The target is heptaprenyl diphosphate synthase component 1 from Paenibacillus larvae.

Target sequence: MKKKEKKASRSRQLKVLAGDYFSSHFYNLLSEAGQIELIKRISQSICEVNRLKVLFYQKVKQFKLTAEDYISETVRIKTVLFQSFATLMEEMHHRVWPDILEGFTRCEVLFKEIFRADHVDEFAGSWAYWHIIQNGSKDERKQLQTEEKDPVKIRSLIHKYGVPSQLYEQFVVQWKQLYAKMKTLDSEKLASELFHISEPFHRFLSKPKILEEM

Starting minibinder sequence: MKDDDDDDDEEFPKLRYRLVLAFFGGDDDDSDDTRFIREVVYLVILFLYLYDAAFDDDFDDFADFIDDDD

Folding the sequences together gives this model.
């Protein structure tokens, strides 16, 4: 109880200290290499990530987050710093990197949200939560905002509001867009590596029984 | 159910790290410059992973702290 809380707080402190070590280390490496412009871009990206996180959590506290914004802002937070790596890539890749990074990350986020919809202990703050807050009755919204959640009730709401099918549809659309983008790549080596990285998403869509009966 | 002990979708941003490596032309380039850039990228990703894990794990404590002080 109290020991768990102290252990969690100590774990957080250790993660922050380790993060400080790694950031100090890569800034030293960049400085020694004279990479001042990259230092600037990385620093700006970290500031942007932190700004987006603060804004995101302010919307969470105020119950102003839409289910659509949850996905888009989560993807943005996860990708901003990785976008800065484009300047380290060959010019032929600069134009496709943003779309590939965003597409894969959106698939990843949707894939995780599908899992969370199937596991009620992952419900808090999930896409399903925000979707039901957005579309539910006044009583349902108030219950989810203020009360401990009965797993049976949560699962009932998830099915009532069509959460699994809507998340699955979004994932299929995003996957098809990503697949089409990968098919247009000029580099066979890059395309092959990206298709390999995407295999878990493809495998998920190949799980058959419901689709075969359609 | 959960037959497998591997929870690899949240722990390390393995996906985005693999995407970066794929776009650097893979791992067949031995140059000192390429190795240096990969090391920096790996450290930045570790930094983000650790900060994100710390921030997400304790968000309620952080929010309560700010509300109490303000």
């Amino acid at each position: 109880m109290k020991k768990k809380e102290k252990k969690a707080s100590r774990s957080r402190q250790l993660k922050v200290l380790a993060g400080d070590y790694f950031s100090s280390h890569f800034y030293n490496l960049l400085s020694e290499a004279g990479q001042i412009e990259l230092i600037k871009r990385i620093s700006q990206s970290i500031c942007e990530v932190n700004r987006l996180k603060v804004l995101f959590y302010q919307k969470v506290k105020q119950f102003k987050l839409t289910a659509e914004d949850y996905i888009s802002e989560t993807v943005r937070i996860k990708t901003v710093l990785f976008q800065s790596f484009a300047t380290l890539m060959e010019e032929m890749h600069h134009r496709v990197w943003p779309d590939i990074l965003e597409g894969f990350t959106r698939c990843e986020v949707l894939f995780k949200e599908i899992f969370r919809a199937d596991h009620v202990d992952e419900f808090a703050g999930s896409w399903a939560y925000w979707h039901i807050i957005q579309n539910g009755s006044k009583d349902e919204r108030k219950q989810l905002q203020t009360e401990e959640k009965d797993p049976v009730k949560i699962r009932s709401l998830i099915h009532k509001y069509g959460v699994p099918s809507q998340l699955y549809e979004q994932f299929v659309v995003q996957w098809k867009q990503l697949y089409a983008k990968m098919k247009t790549l000029d580099s066979e080596k890059l395309a092959s590596e990206l298709f390999h990285i995407s295999e878990p998403f493809h495998r998920f869509l190949s799980k058959p029984k419901i689709l075969e009966e359609m | 159910m959960k037959d497998d002990d591997d929870d690899d979708d949240e722990e390390f941003p393995k996906l985005r790290y693999r995407l970066v490596l794929a776009f650097f032309g893979g791992d067949d380039d031995d140059s000192d410059d390429t190795r240096f850039i990969r090391e920096v990228v790996y450290l930045v990703i570790l930094f983000l992973y650790l900060y994100d894990a710390a921030f997400d794990d304790d968000f309620d404590d952080f929010a309560d702290f700010i509300d109490d002080d303000d």

Every structure and every verdict on binding here is a computed prediction, not a measurement.

Step 1. Will the target be bound less tightly after Val20Ile/Phe55Arg? In the binder's first helix, Val20 touches target Phe82, Phe85 and Trp97; in its second, Phe55 meets target Lys53 and Tyr57.

Prediction: No, about as tightly. The pose shifts, Ile20 keeps target Phe85 and Trp97, and Arg55 only grazes target Ala18. Contacts gained and lost elsewhere may cancel. The starting design remains the running best.

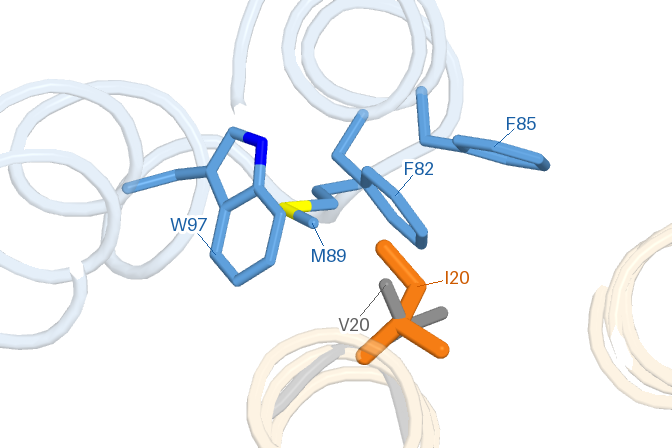
Val20Ile with target Phe82, Phe85, Met89 and Trp97; close-ups show the old side chain in gray, the new in orange and target residues in blue. The close-ups each come from a single predicted structure, whose polar contacts are dashed; the text goes by what most predictions agree on, which may be fewer bonds.

Step 2. Is complex formation favoured or disfavoured by Tyr51Lys/Ala54Gln? Binder Tyr51 touches target Val16 and Gly19 and hydrogen-bonds to Asp20, while binder Ala54 meets target Lys15.

Prediction: Neither. Both new side chains merely brush the target, so the old contacts seem dispensable. The pair is dropped.

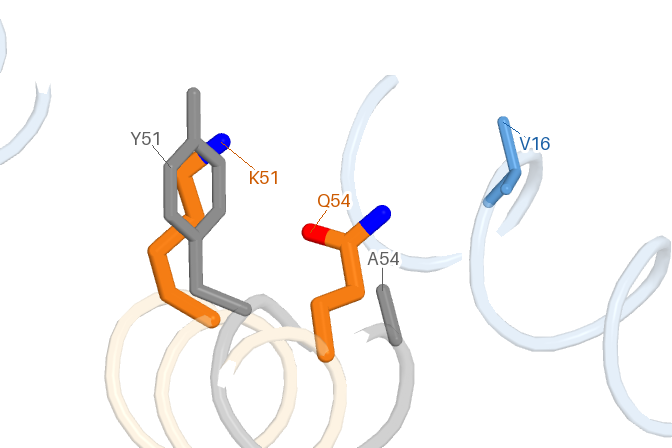
Tyr51Lys/Ala54Gln near target Val16, with the old binder laid onto the new pose.

Step 3. Is Leu48Gln/Leu50Phe harmful or helpful to the complex? In the binder's second helix, Leu48 touches target Leu81, and Leu50 lies against target Ala18, Gly19 and Phe22.

Prediction: Helpful. Gln48 retains target Leu81, while Phe50 spans target Lys15, Ala18 and Phe22. The ring may cover that surface more fully, though neither replacement is tested alone. This becomes the running best.

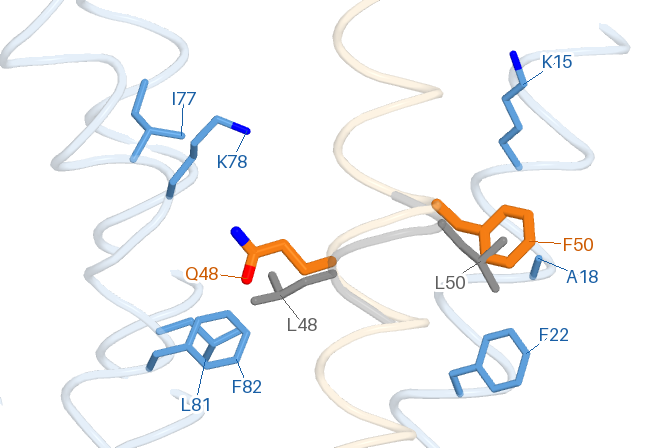
Leu48Gln/Leu50Phe with target Lys15, Ala18, Phe22 and Leu81.

Step 4. Does Leu15Met/Tyr51Lys help, hurt or leave things level? Binder Leu15 meets target Phe104 and Glu108; binder Tyr51 still contacts target Val16, Gly19 and Asp20.

Prediction: Level. Met15 extends to target Phe201, while Lys51 keeps only target Gly19. A gain could be offsetting a loss, or both may matter little. Neither is kept.

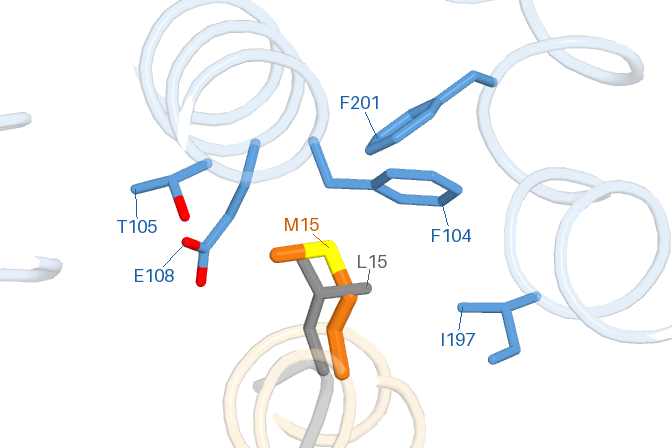
Leu15Met with target Phe104, Glu108 and Phe201.

Step 5. Is binding gained or reduced with Leu43Arg/Phe65Trp? Binder Leu43 rests on target Phe22, His25 and Phe26, and binder Phe65 touches target Met1.

Prediction: Neither. Arg43 keeps those neighbours, adds target Leu29 and hydrogen-bonds to His25; Trp65 has no lasting contact. Arginine's long stem can plausibly stand in for leucine. The running best stands.

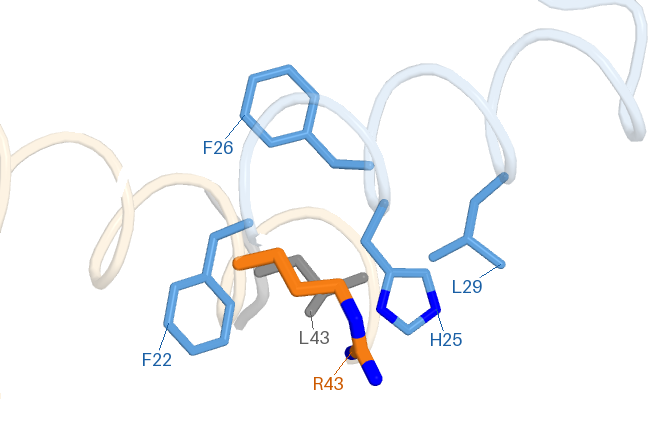
Leu43Arg with target Phe22, His25, Phe26 and Leu29.

Step 6. Will the target be bound less tightly after Ala22Asn/Asp56Ile? Binder Ala22 skims target Leu190, Glu193, Leu194 and Ile197, and binder Asp56 grazes target Tyr57.

Prediction: No, about as tightly. Asn22 settles against target Glu193 and Ile56 makes no stable contact, suggesting tolerant edge positions. Neither is carried forward.

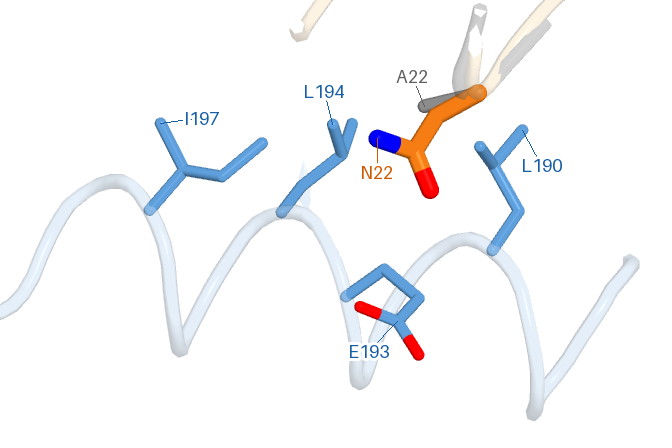
Ala22Asn with target Leu190, Glu193, Leu194 and Ile197.

Step 7. Is complex formation favoured or disfavoured by Asp56Glu/Phe62Tyr? Binder Asp56 lightly meets target Tyr57, and binder Phe62 leans on target Lys61.

Prediction: Neither. Both new residues lack a persistent partner, so these contacts probably contribute little here. The running best is unchanged.

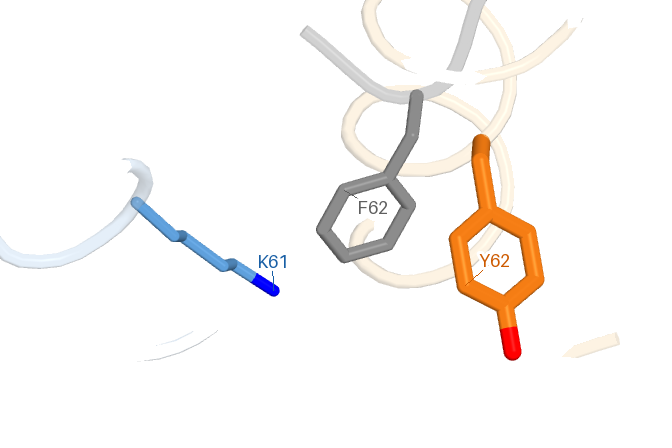
Phe62Tyr near target Lys61.

Step 8. Is Arg16Gln/Asp61Trp harmful or helpful? Binder Arg16 touches target Phe82 and Leu101, hydrogen-bonds to Thr105 and forms a salt bridge with Glu108, but lies close to the like-charged Lys78. Binder Asp61 forms a salt bridge with target Arg12.

Prediction: Roughly neutral. Gln16 keeps target Phe82 and hydrogen-bonds to Thr105 and Glu108, while Trp61 meets target Tyr57. Relief from repulsion may compensate for the lost salt bridges. The pair is set aside.

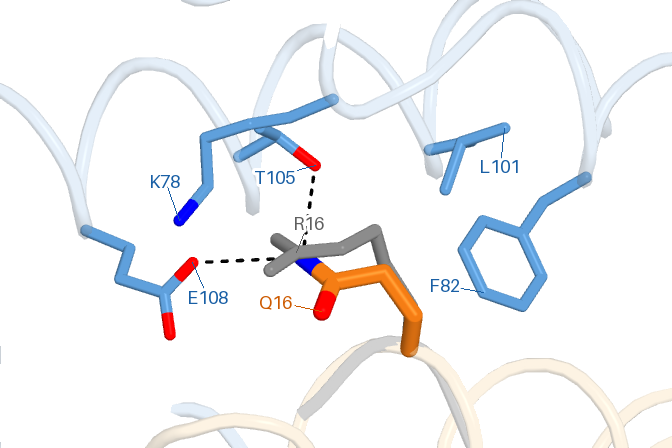
Arg16Gln with target Lys78, Phe82, Thr105 and Glu108.

Step 9. Does Leu46Ala/Asp56Asn help, hurt or leave things level? Binder Leu46 touches target Phe22, and binder Asp56 brushes target Tyr57.

Prediction: Level. Ala46 still reaches target Phe22, so bulk seems unnecessary there; Asn56 finds no steady partner. Neither is kept.

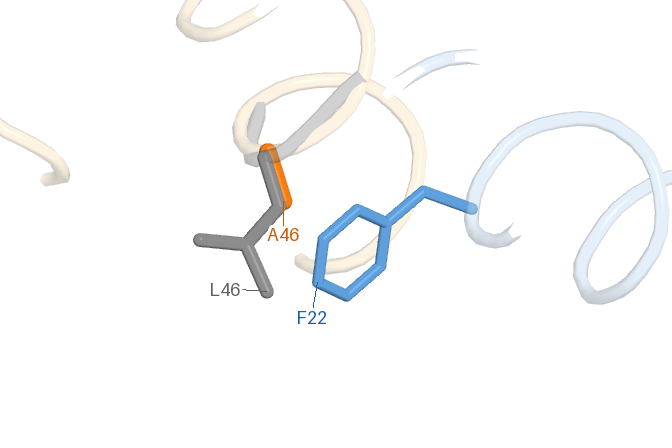
Leu46Ala beside target Phe22.

Step 10. Is binding gained or reduced with Val41Lys/Asp56Thr? Binder Val41 sits against target Phe85, with binder Asp56 again at the edge of target Tyr57.

Prediction: Reduced. Lys41 lies against target Phe85 and Leu88, and Thr56 makes no lasting contact. Other replacements at 56 are tolerated, so the likelier cause is a charge placed on a hydrophobic patch, although it is not isolated. The pair is rejected.

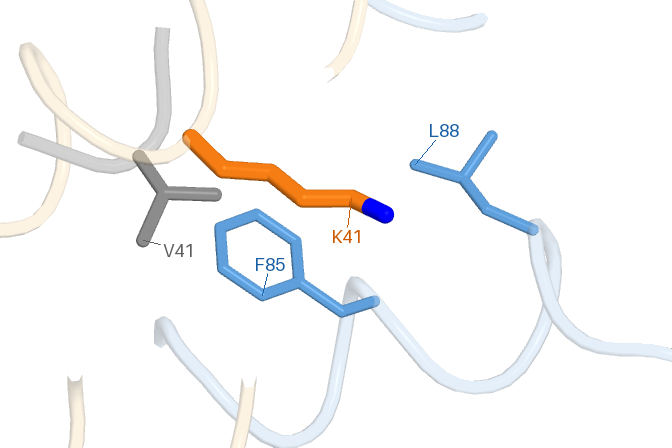
Val41Lys with target Phe85 and Leu88.

Step 11. Will the target be bound less tightly after Arg18Gln/Asp69Glu? Binder Arg18 touches target Ile197, while binder Asp69 has no steady partner.

Prediction: No, about as tightly. Gln18 keeps target Ile197, a contact that apparently needs no charge, and Glu69 stays free. The running best holds.

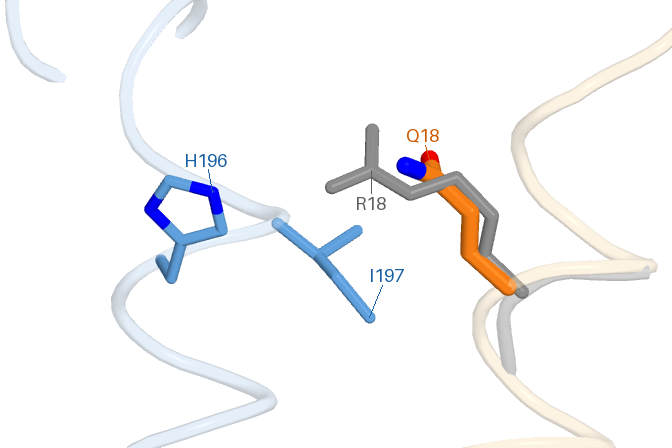
Arg18Gln with target His196 and Ile197.

Step 12. Is complex formation favoured or disfavoured by Leu15Met/Phe24Leu? In the binder's first helix, Leu15 meets target Phe104 and Glu108, and Phe24 meets target Leu88 and Met89.

Prediction: Favoured. Met15 again reaches target Phe201, Leu24 keeps the old ring's partners, and binder Pro13 and Val20 now touch target Phe82. The helix may seat better, but Met15 brings no gain alongside Lys51 in step 4, so the credit stays with the pair. Both enter the running best.

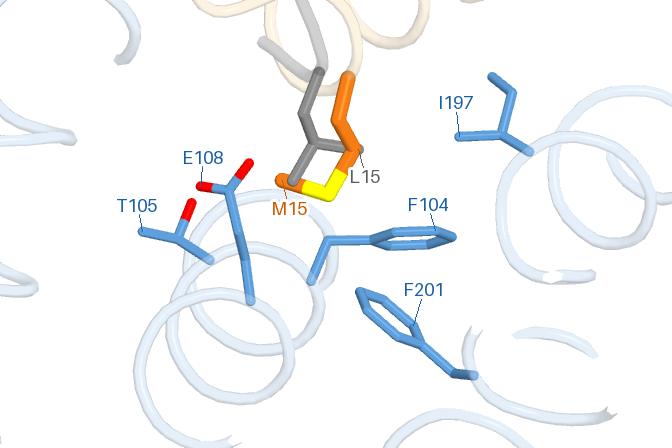
Leu15Met with target Phe104, Glu108, Ile197 and Phe201.

Step 13. Is Asp7Ala/Leu46Val harmful or helpful? Binder Asp7 lies in a loop with no stable target contact, and binder Leu46 touches target Phe22.

Prediction: Roughly neutral. Ala7 remains free, and Val46 keeps target Phe22, again suggesting that a smaller side chain suffices. Neither is adopted.

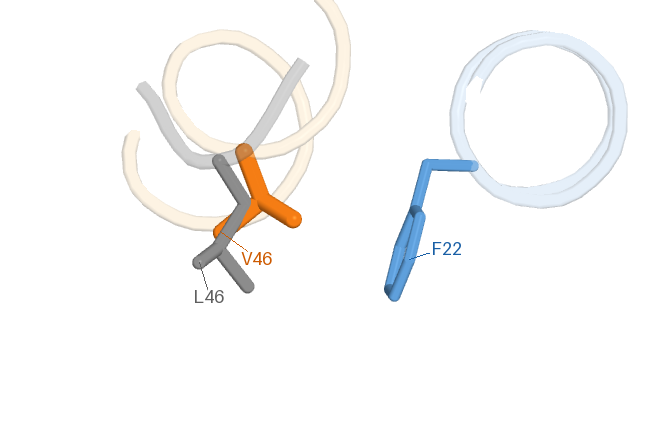
Leu46Val beside target Phe22.

Step 14. Does Asp6Gly/Leu19Met help, hurt or leave things level? Binder Asp6 is an unengaged loop residue, whereas binder Leu19 nestles among target Trp97, Leu101, Phe104 and Ile197.

Prediction: Level. Gly6 stays unengaged, and Met19 trades target Leu101 for Ile100 and Leu194. This hydrophobic pocket seems to accept either side chain. The running best stays.

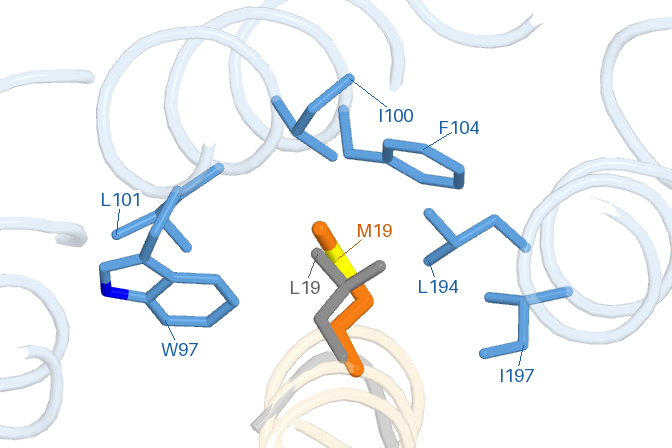
Leu19Met among target Trp97, Ile100, Leu101, Phe104, Leu194 and Ile197.

Step 15. Is binding gained or reduced with Asp3Glu/Asp28Gly? Both lie in binder loops, where Asp3 has no steady partner and Asp28 forms a salt bridge with target Lys189.

Prediction: Neither. Glu3 and Gly28 both lack lasting contacts. The lost bridge may be worth little because water competes for such charges. The pair is dropped.

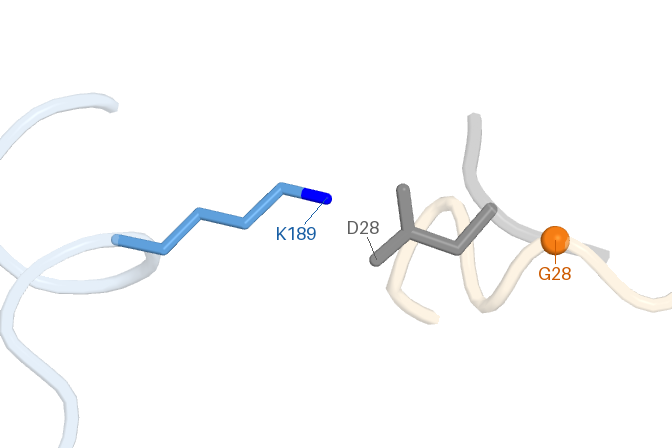
Asp28Gly near target Lys189.

Step 16. Will the target be bound less tightly after Arg18Lys/Ile66Leu? Binder Arg18 touches target Ile197, and binder Ile66 touches target Phe63.

Prediction: No, about as tightly. Both conservative replacements keep their partners, which probably explains the tie. Neither is carried forward.

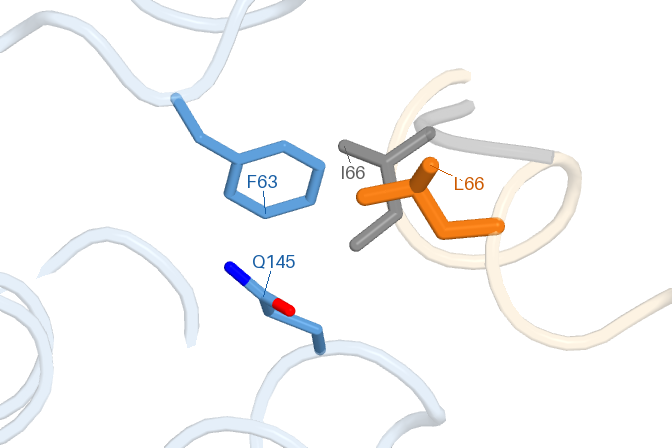
Ile66Leu near target Phe63 and Gln145, with the old binder laid onto the new pose.

Step 17. Is complex formation favoured or disfavoured by Glu10Asp/Phe36Val? Binder Glu10 has no steady partner, and binder Phe36 covers target Leu29, Leu30 and Ala33.

Prediction: Neither. Asp10 stays free and Val36 only skims target Leu29 and Ala33. Binder Val40 gains target Phe26 and Leu29, perhaps making up for the ring. The running best is retained.

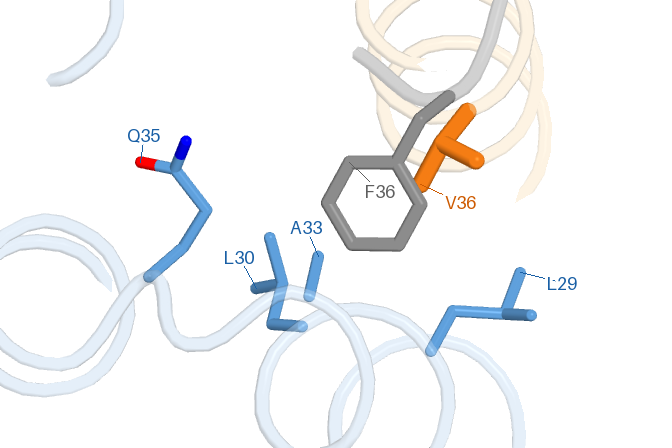
Phe36Val with target Leu29, Leu30 and Ala33.

Step 18. Is Phe47His/Phe59Trp harmful or helpful? In the binder's second helix, Phe47 sits among target Gly19, Ser23, Phe26, Ile46 and Leu81, and Phe59 meets target Phe56, Tyr57 and Val60.

Prediction: Helpful. His47 hydrogen-bonds to the backbone of target Gly19 and touches Phe22, Ser23, Phe26 and Ile46. Trp59 lies against target Tyr57 and Lys61, and binder Gln48 gains a hydrogen bond to target Asn50. A polar ring may suit this partly polar pocket, though the two replacements are not separated. Both are kept.

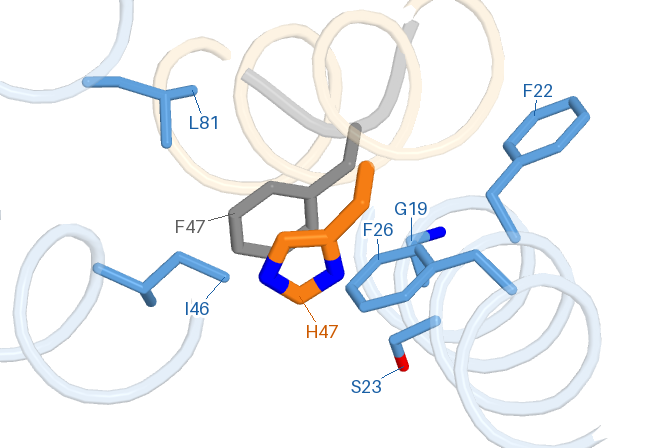
Phe47His with target Gly19, Phe22, Ser23, Phe26, Ile46 and Leu81.

The best design overall carries Leu15Met/Phe24Leu/Phe47His/Leu48Gln/Leu50Phe/Phe59Trp. It is predicted to bind far better than the start, with a confidently modelled interface.

Final sequence: MKDDDDDDDEEFPKMRYRLVLAFLGGDDDDSDDTRFIREVVYLVILHQYFYDAAFDDDWDDFADFIDDDD

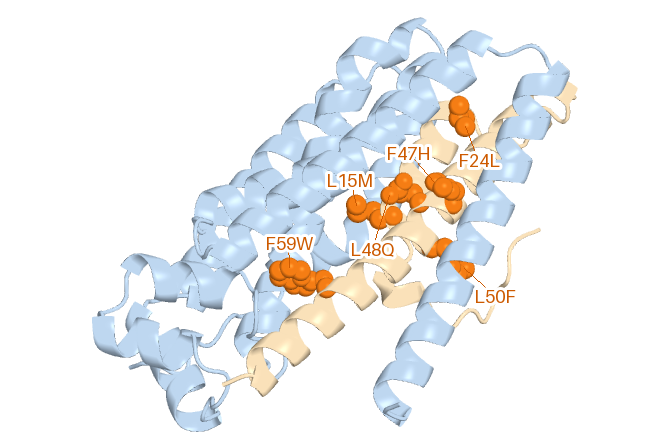
The final complex, with the target in pale blue, the binder in pale orange and side chains that differ from the start as orange spheres.

What does this target want from a binder? The predictions favour two helices with largely hydrophobic contact faces. On the first, binder Met15, Leu19, Val20, Leu24 and the unvaried Phe23 cover the target surface around Phe82, Phe85, Met89, Trp97, Phe104 and Phe201. On the second, binder Val41 and the unvaried Val44 and Ile45 supply nonpolar side chains against target Phe85 and its neighbours.

Further along, the predictions favour a hydrogen-bonding ring at binder position 47, glutamine at 48 near target Asn50, and aromatic rings at 50 and 59, facing target Phe22 and Tyr57. Each of these arrives as half of a pair, so its individual worth is uncertain.

Binder positions 18, 46 and 51 and the acidic loop residues tested appear tolerant, and extra contacts alone do not guarantee a predicted gain. The main thing to avoid is probably a charge such as lysine at binder position 41, against target Phe85 and Leu88.